Designing a minibinder for a Massilia DUF1963 protein

The surface this binder covers is a patch of strands bordered by helices and loops, with aromatic and aliphatic side chains in the middle and charged ones around the rim. It belongs to a DUF1963 domain-containing protein from an unclassified Massilia. Every structure and outcome here is computed, and no binding has been measured.

Target sequence: MADSCTFSFYIELRDDLSPLELHTLDYLFNERPDPPDSWPRHAFFELGAPPYPMGGPNMFPGGAYVSASWRASDHPGMFSGVHFTCPNLKSYWFYEYHLYLAKWLATLSCARGHVGSFKDQGDAKGLPWLFFVYDRQLYMAEMNSSLPLVSLETGCVCPWP

The starting binder, of 79 residues: MKFSLNLDPSKSPDEQAEIFLEKAKKFLKELEKASSDEDSSERSRQIHLALIAVNEIIRKSPKFRPEFREIAKKLYELL

Computed backbone of the complex, before any changes:
């Protein structure tokens, strides 16, 4: 059985990001050739292997195509955000890489509300999961379910804001 | 065989992991005993929920990381 999941993610970023965060975003999403001297402090960067850059046709796990646009200090005026879709993603990549990338991006975000979805395409009857950001943290809820909002930082049920 | 993400945020990561380890082991045993064709969509959903929790614990709890890595491996195999 082919393990195939779809993950879509769209998130607006704050305009007060640090030089390290900006360098890291440029490396990951804008084809900057050199990684930063050190990584931001976040679980995503503590996976053991270096993160995969997403620029061009290339290395991002799950065959995703990434469009990223954001404002560099020298080129103002562009929408600041990260958008990607992974249409054919193995579940272990989602849980071990993409989910944690999303959690890091949430800490950089000014978004409030829906930012993405996950669907196990091998389960035709399964419902998608929806992802939300509030107060720079990532949450999930199952689509069309009575299940409540769940914090992905604590695992706890939370009231909807 | 319903899995729940009922983590206690007042406890340290290692304390949460210790408590959760028995729940995760029991859940795996129940999955291995259950008929695989009885509700495959609900079974898959429960495995996905477990994987969210297990991977969070792996990252946050150095003390129990090896045990939870093994549990995650088995959960991926059951998908």
């Amino acid at each position: 059985m082919a393990d195939s999941c779809t993950f879509s993610f769209y998130i607006e970023l704050r305009d007060d990001l640090s030089p390290l965060e900006l360098h890291t975003l440029d490396y990951l999403f804008n084809e900057r050739p050199d990684p930063p001297d050190s990584w931001p402090r976040h679980a995503f960067f503590e996976l053991g292997a270096p993160p995969y850059p997403m620029g061009g046709p290339n290395m991002f796990p799950g065959g995703a195509y990434v469009s990223a646009s954001w404002r560099a200090s020298d080129h103002p005026g562009m929408f600041s955000g990260v958008h990607f879709t992974c249409p054919n993603l193995k579940s272990y990549w989602f849980y071990e890489y993409h989910l944690y990338l999303a959690k890091w991006l949430a800490t950089l975000s000014c978004a409030r509300g829906h930012v993405g979805s996950f669907k196990d395409q091998g389960d035709a009857k399964g419902l998608p999961w929806l992802f939300f950001v509030y107060d720079r943290q990532l949450y999930m809820a199952e689509m069309n379910s009575s299940l409540p909002l769940v914090s992905l930082e604590t695992g706890c049920v939370c009231p909807w804001p | 065989m319903k899995f729940s993400l009922n983590l206690d945020p007042s406890k340290s990561p290692d304390e949460q992991a210790e408590i959760f380890l028995e729940k995760a082991k029991k859940f795996l045993k129940e999955l291995e005993k259950a008929s695989s064709d009885e509700d495959s969509s609900e079974r898959s959903r429960q495995i996905h929920l477990a994987l969210i929790a297990v991977n969070e614990i792996i990252r946050k709890s150095p003390k129990f990381r090896p045990e939870f890595r093994e549990i995650a491996k088995k959960l991926y195999e059951l998908l």

Each design is built on the best one so far, called the reference, and compared with it. Substituted positions belong to the binder, and the residues they touch belong to the target. The binder's second helix supplies most of the starting interface.

What follows from combining S41→N, R59→P, K60→F and Y76→V? S41 hydrogen-bonds to D123 and G126, R59 contacts L47, E96 and Y100, K60 has no steady partner, and Y76 meets Y92 and E96. Predicted affinity decreases sharply, and no reliable pose emerges. Proline may disrupt the second helix, though any of the four substitutions could contribute.

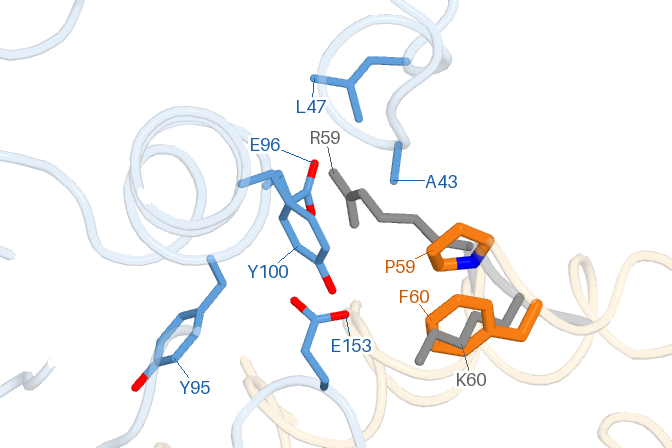
R59→P and K60→F overlaid on the reference pose near target L47, E96 and Y100, with old side chains gray, new ones orange and target residues blue. Only one of the repeated predictions is pictured each time, with dashes for its possible hydrogen bonds; a bond that most other predictions lack is treated as absent in the text.

How does N55→F fare, where the second helix only grazes Y95, E96 and Y100? There is a large decrease in predicted affinity, with no dependable placement of the binder. The ring may not fit this particular arrangement of the interface, but there are no contacts to confirm that.

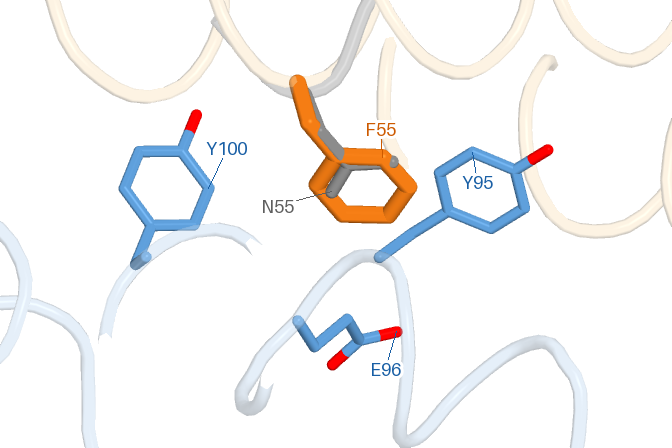
N55→F beside target Y95, E96 and Y100.

What does E56→A do, given that the glutamate hydrogen-bonds to Y100 and forms a salt bridge with K103? Predicted affinity increases greatly, and this design becomes the reference. Alanine rests against T154, while the binder's N55 now packs against L99 and Y100 and hydrogen-bonds to the Y95 backbone. Removing the long side chain probably lets the helix seat better, outweighing the lost salt bridge.

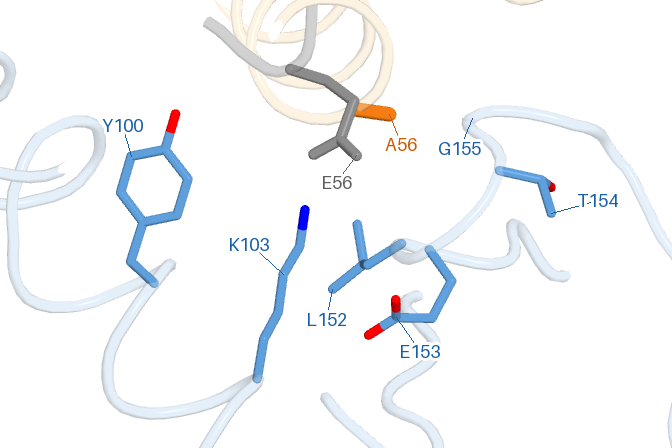
E56→A among target Y100, K103, L152 and T154.

What about S41→H, S44→R, I52→L and R59→Q together? Both serines contact D123, I52 lies against Y95, W129, M140 and L152, and R59 touches A43 and L47 while pairing with E153. The set increases predicted affinity and is carried forward as the reference. H41 keeps the D123 bond and adds packing on D123 and K125, R44 forms a salt bridge with D120, L52 retains all but M140, and Q59 hydrogen-bonds to K103 and E153. A better match to the charged rim is plausible, but no substitution can be credited alone.

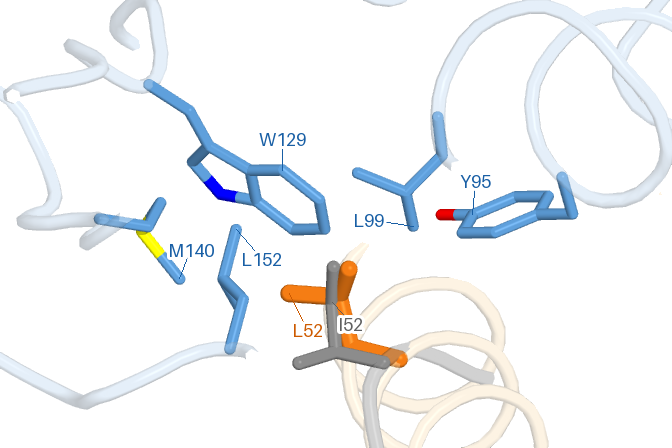
I52→L among target Y95, W129, M140 and L152.

How does N55→F behave now that the asparagine hydrogen-bonds to Y95 and K103 and packs against L99 and Y100? Predicted affinity is essentially unchanged, so the reference stays. The ring lies against Y95, E96 and Y100, perhaps trading hydrogen bonds for packing. A substitution that was very costly in the starting design is tolerated here, showing how much its surroundings matter.

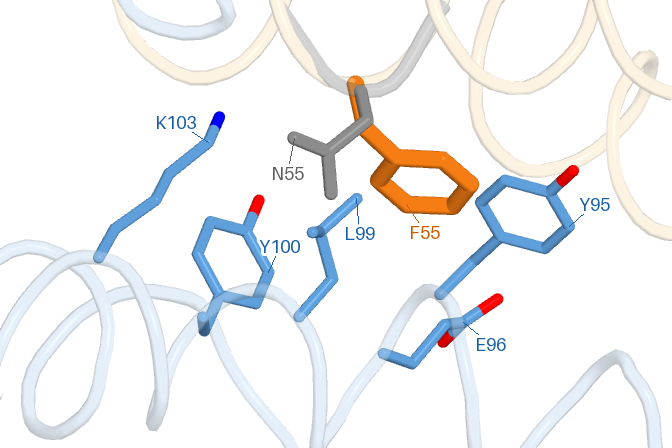
N55→F with target Y95, E96, L99, Y100 and K103.

What comes of Q16→R, R44→T, L52→W and R69→K? Q16 skims C156, R44 pairs with D120, L52 sits among Y95, W129 and L152, and R69 bonds to L47 and E96. Predicted affinity holds steady, and the set is not kept. R16 packs against C156, and W52 reaches further into the hydrophobic center, adding F94, L99, F118, F131 and M140. The salt bridges at 44 and 69 disappear, so gains and losses may cancel.

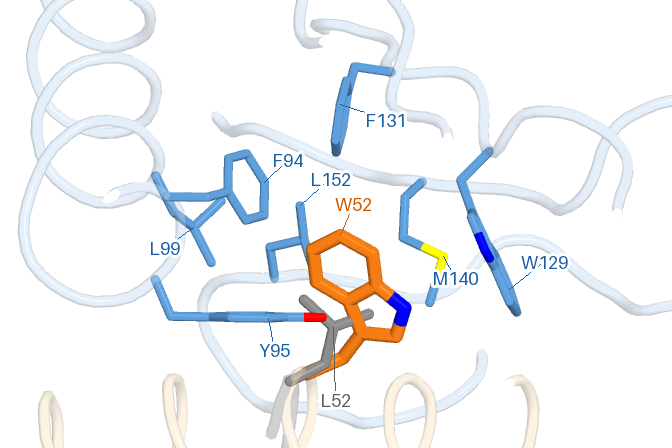
L52→W among target F94, Y95, L99, W129, F131 and M140.

Does I58→K alter anything, at a position that only brushes L47 and Y100? Predicted affinity stays about level, as the reference remains in place. K58 forms a salt bridge with E96, but the binder's R69 loses its own, so the lysine seems merely to replace E96's partner.

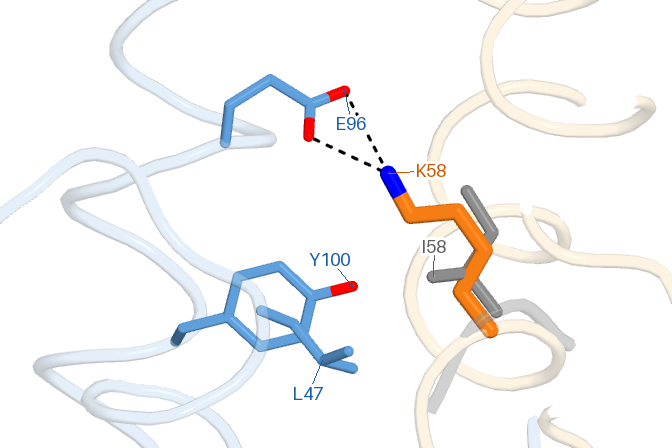
I58→K near target L47, E96 and Y100.

What is the effect of F3→W, in the binder's N-terminal loop, where phenylalanine has no steady target contact? Predicted affinity hardly moves, and the substitution is dropped. Tryptophan also finds no partner. Other binder contacts shuffle around V150 and T154 to C156, apparently with no net effect.

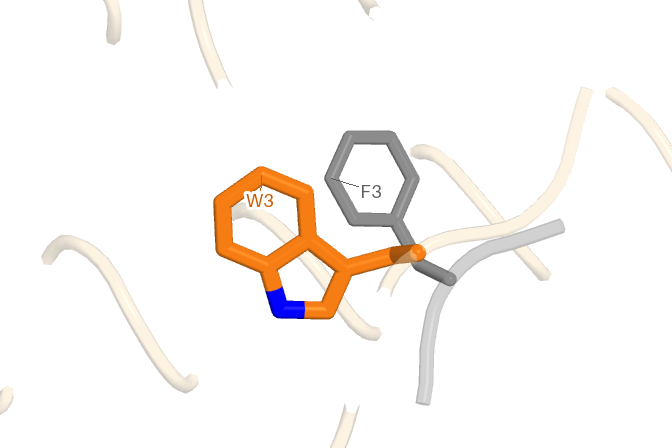
F3→W, with no target residue close enough to be drawn.

How do S40→T, L52→D, K60→A and R65→K play out? S40 has no regular partner, L52 packs against Y95, W129 and L152, K60 bonds to the T154 backbone, and R65 leans on L47. Predicted affinity decreases steeply, and the binder adopts a different pose, with D52 near Y10, H114 and S117 and A60 against M143. Burying a carboxylate in the hydrophobic center would be costly, making D52 the likeliest cause, though it is not tested alone.

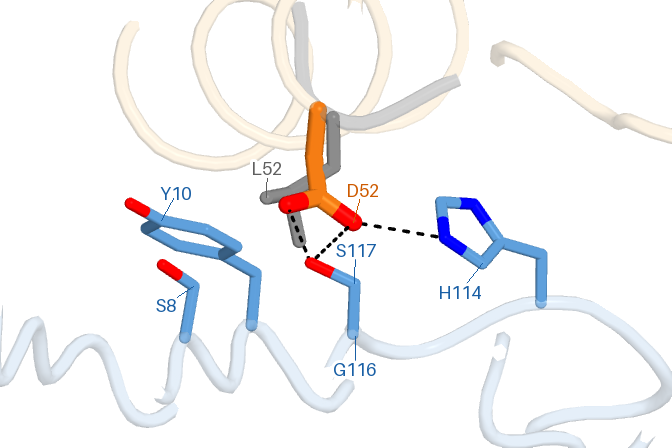
L52→D in an overlay of the two binders, near target Y10, H114, G116 and S117.

What happens with L7→V, R45→D, N55→H and A56→S? L7 lies along G155, R45 forms a salt bridge with E142, N55 bonds to Y95 and K103, and A56 sits lightly beside L152 and T154. The result is a decrease in predicted affinity. V7 shifts to C156, H55 bonds to E96 and Y100, and S56 bonds to the backbone of L152 and G155. D45 puts a negative charge beside E142, and that repulsion may outweigh the new bonds.

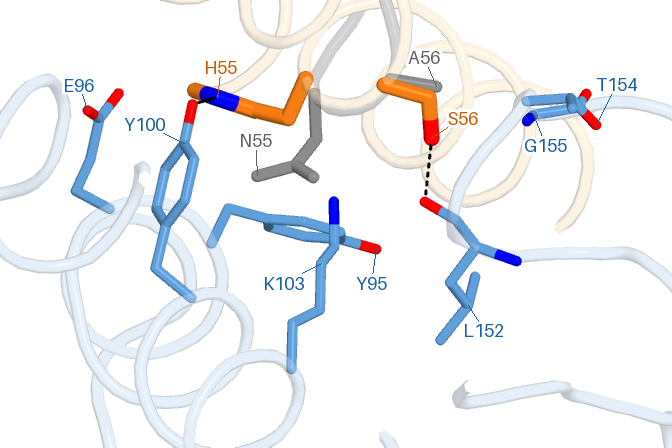
N55→H and A56→S near target E96, Y100, L152 and G155.

Where do N6→D, R44→S, H48→R and I58→L lead? N6 bonds to G155 and V157, R44 pairs with D120, H48 bonds to Y95 and D120 while packing against F118 and W129, and I58 is scarcely in contact. Predicted affinity is much the same, and the reference stands. D6 loses its bonds and L58 stays peripheral, but S44 hydrogen-bonds to D120. R48 keeps the aromatic packing and forms salt bridges with D3 and D120, possibly taking over from the arginine at 44.

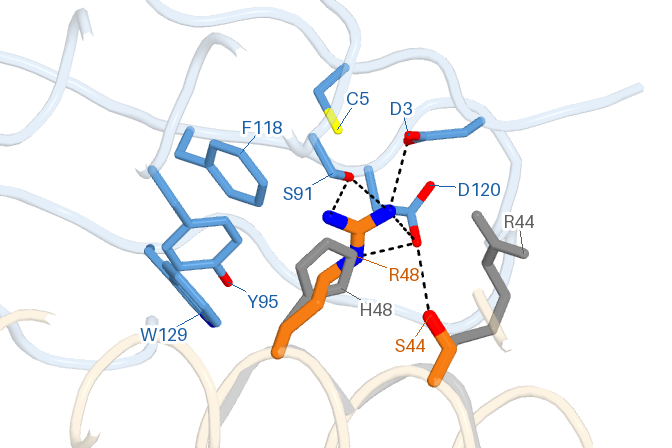
H48→R and R44→S near target D3, F118, D120 and W129.

What results from H41→Q, R44→Y, H48→V and N55→W? The old residues hydrogen-bond or pair with D123, D120, Y95 and K103 along the second helix. Predicted affinity decreases heavily, leaving no trustworthy pose. Valine cannot make the histidine's side-chain bonds and tyrosine lacks arginine's charge, so D120 may be left without a good partner, although the individual effects cannot be separated.

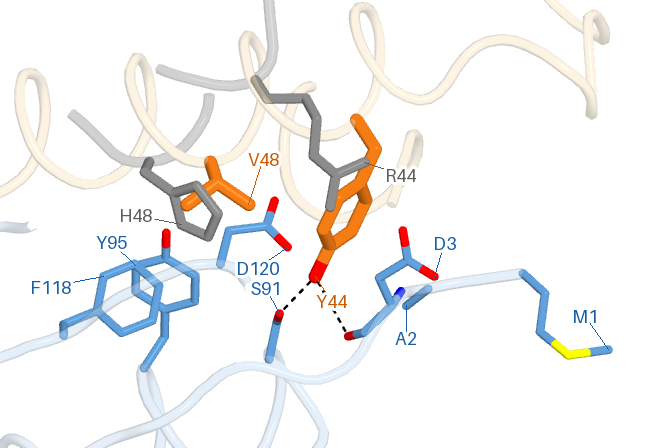
H48→V and R44→Y near target Y95, F118 and D120.

How does the binder respond to L7→V, P9→W, H48→Y and A56→H? L7 and P9 lie on G155 and C156, H48 sits between D120 and the central aromatics, and A56 makes only glancing contact near T154. Predicted affinity decreases. Yet Y48 still bonds to D120 and packs against the aromatics, V7 and W9 touch C156, and H56 bonds to L152 and T154. The contacts do not explain the decrease, though added bulk at 56 is one suspect.

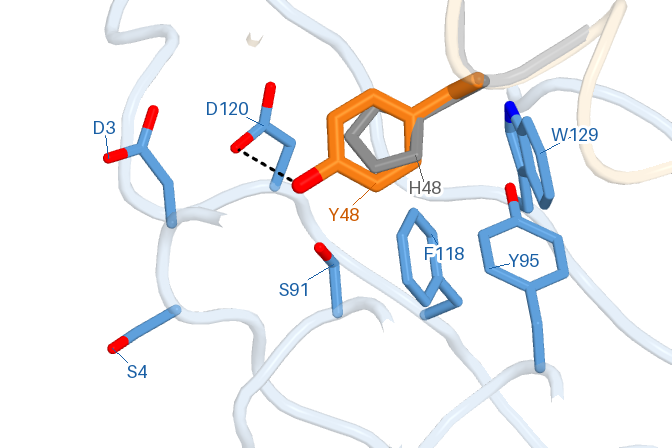
H48→Y among target S91, Y95, F118, D120 and W129.

Does S40→Y matter, given that this serine has no lasting target contact? No real change in predicted affinity follows, and serine stays. Tyrosine reaches the G122 backbone with a hydrogen bond, which probably adds little at an edge where water competes.

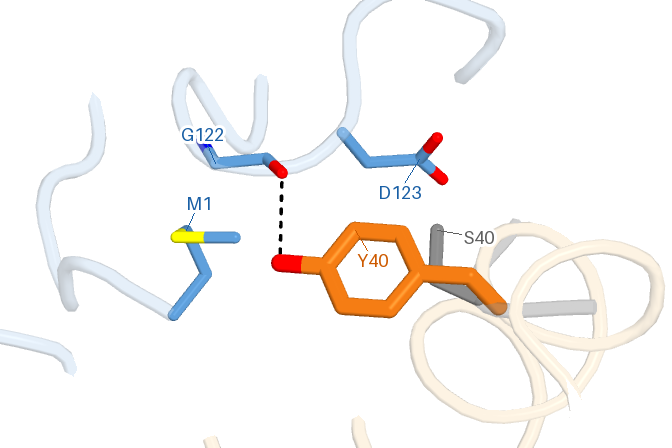
S40→Y near target M1, G122 and D123.

What do L5→W, H41→F, K60→F and L79→I bring? L5 packs against V150, H41 contacts D123 and K125, K60 bonds to T154, and L79 grazes S91. A large decrease in predicted affinity results, and the binder cannot be placed with confidence. Phenylalanines cannot supply the side-chain hydrogen bonds at 41 and 60, which may be part of the reason.

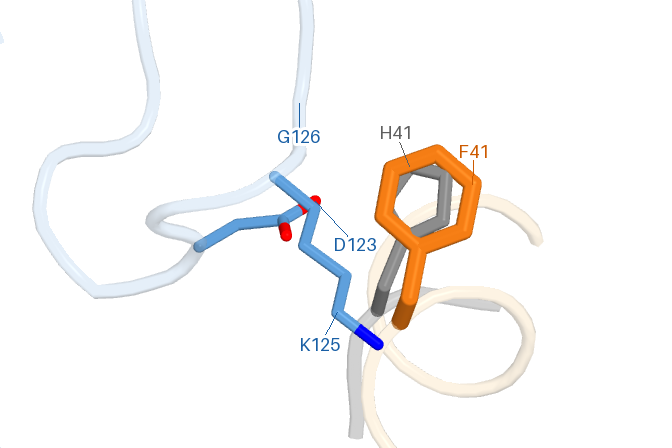
H41→F overlaid on the reference pose beside target D123, K125 and G126.

What is the outcome of L7→T, R44→Y, H48→W and N55→M? L7 makes a backbone bond with G155, R44 and H48 both engage D120, and N55 bonds to Y95 and K103. Predicted affinity decreases markedly. T7 loses contact, W48 packs against F94, F118 and W129 without bonding to D120, and M55 gives up the K103 bond. Y44 offers D120 a hydrogen bond in place of a salt bridge. Extra packing seemingly fails to cover the combined polar losses.

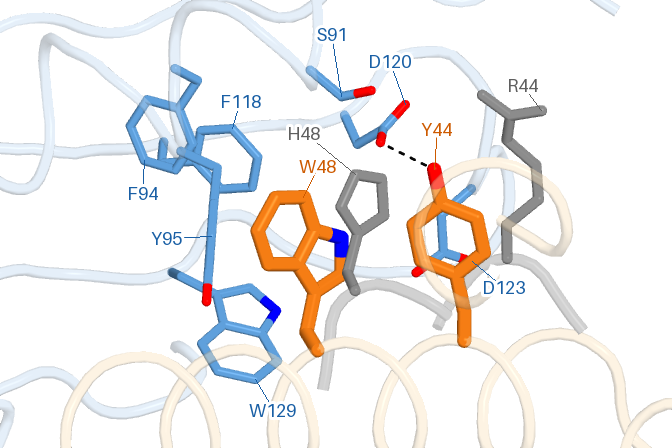
H48→W and R44→Y near target F118, D120, D123 and W129.

How do R44→Y, R45→T, N55→D and Y76→W compare with the reference? The arginines pair with D120 and E142, N55 bonds to Y95 and K103, and Y76 in the third helix packs against Y92 and bonds to E96. Predicted affinity decreases by a wide margin. D55 gains a salt bridge with K103, but Y44 and T45 form none, and W76 bonds to S91 instead of E96. Removing two positive charges and adding a negative one probably suits this acidic rim poorly.

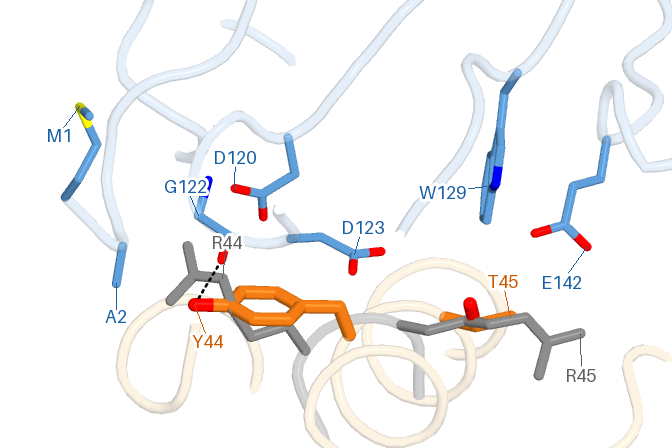
R44→Y and R45→T near target D120, G122, D123 and E142.

What does I58→V do, where isoleucine just skims L47 and Y100? Predicted affinity is about the same, and the reference is retained. Valine is equally peripheral, consistent with a position that contributes little.

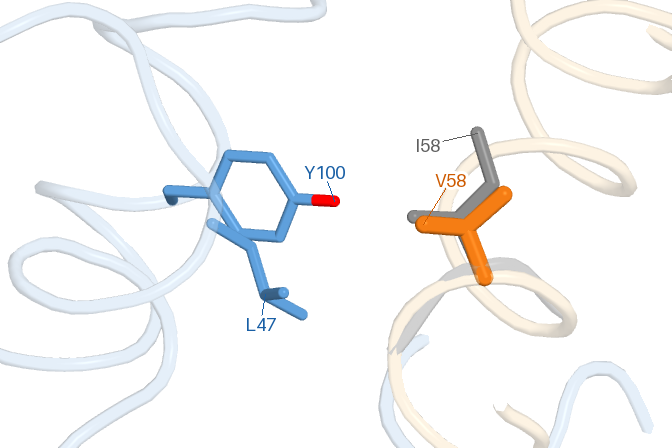
I58→V near target L47 and Y100.

The best design overall carries E56→A plus S41→H, S44→R, I52→L and R59→Q. Its interface is confidently modelled, and its predicted affinity is far above that of the start.

Final sequence: MKFSLNLDPSKSPDEQAEIFLEKAKKFLKELEKASSDEDSHERRRQIHLALLAVNAIIQKSPKFRPEFREIAKKLYELL

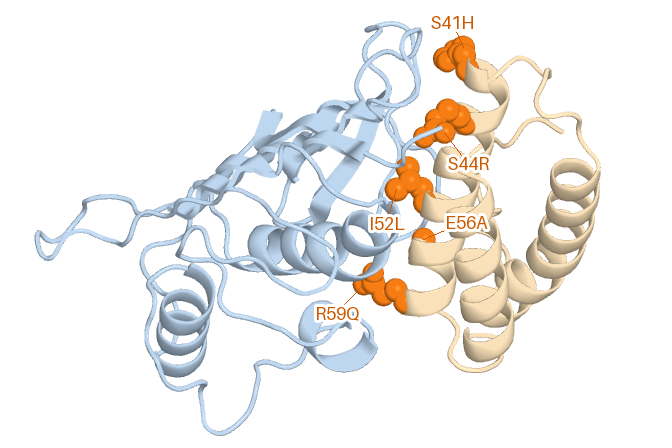
The final complex, with the target pale blue, the binder pale orange and side chains that differ from the start as orange spheres.

The predictions favor a second helix that is hydrophobic at binder positions 51 and 52, against the target's Y95 and, for 52, W129 and L152. Leucine suits 52, and tryptophan can be accommodated. The clearest single lesson is alanine rather than glutamate at binder position 56, which appears to let 55 settle against the target's L99 and Y100. Asparagine serves at 55, and phenylalanine is tolerated in the improved setting.

At the rim, the predictions favor binder histidine or arginine at 48 and a positive charge near the target's D120, arginine at 45 facing E142, histidine at 41 beside D123, glutamine at 59 between K103 and E153, and tyrosine at 76 reaching E96. These preferences are less certain because they come from combined substitutions. Binder positions 3, 40 and 58 look permissive. The features to avoid, on the same grouped evidence, are acids at binder positions 45 and 52, proline within the second helix, and bulky aromatics that replace polar partners of the target's rim.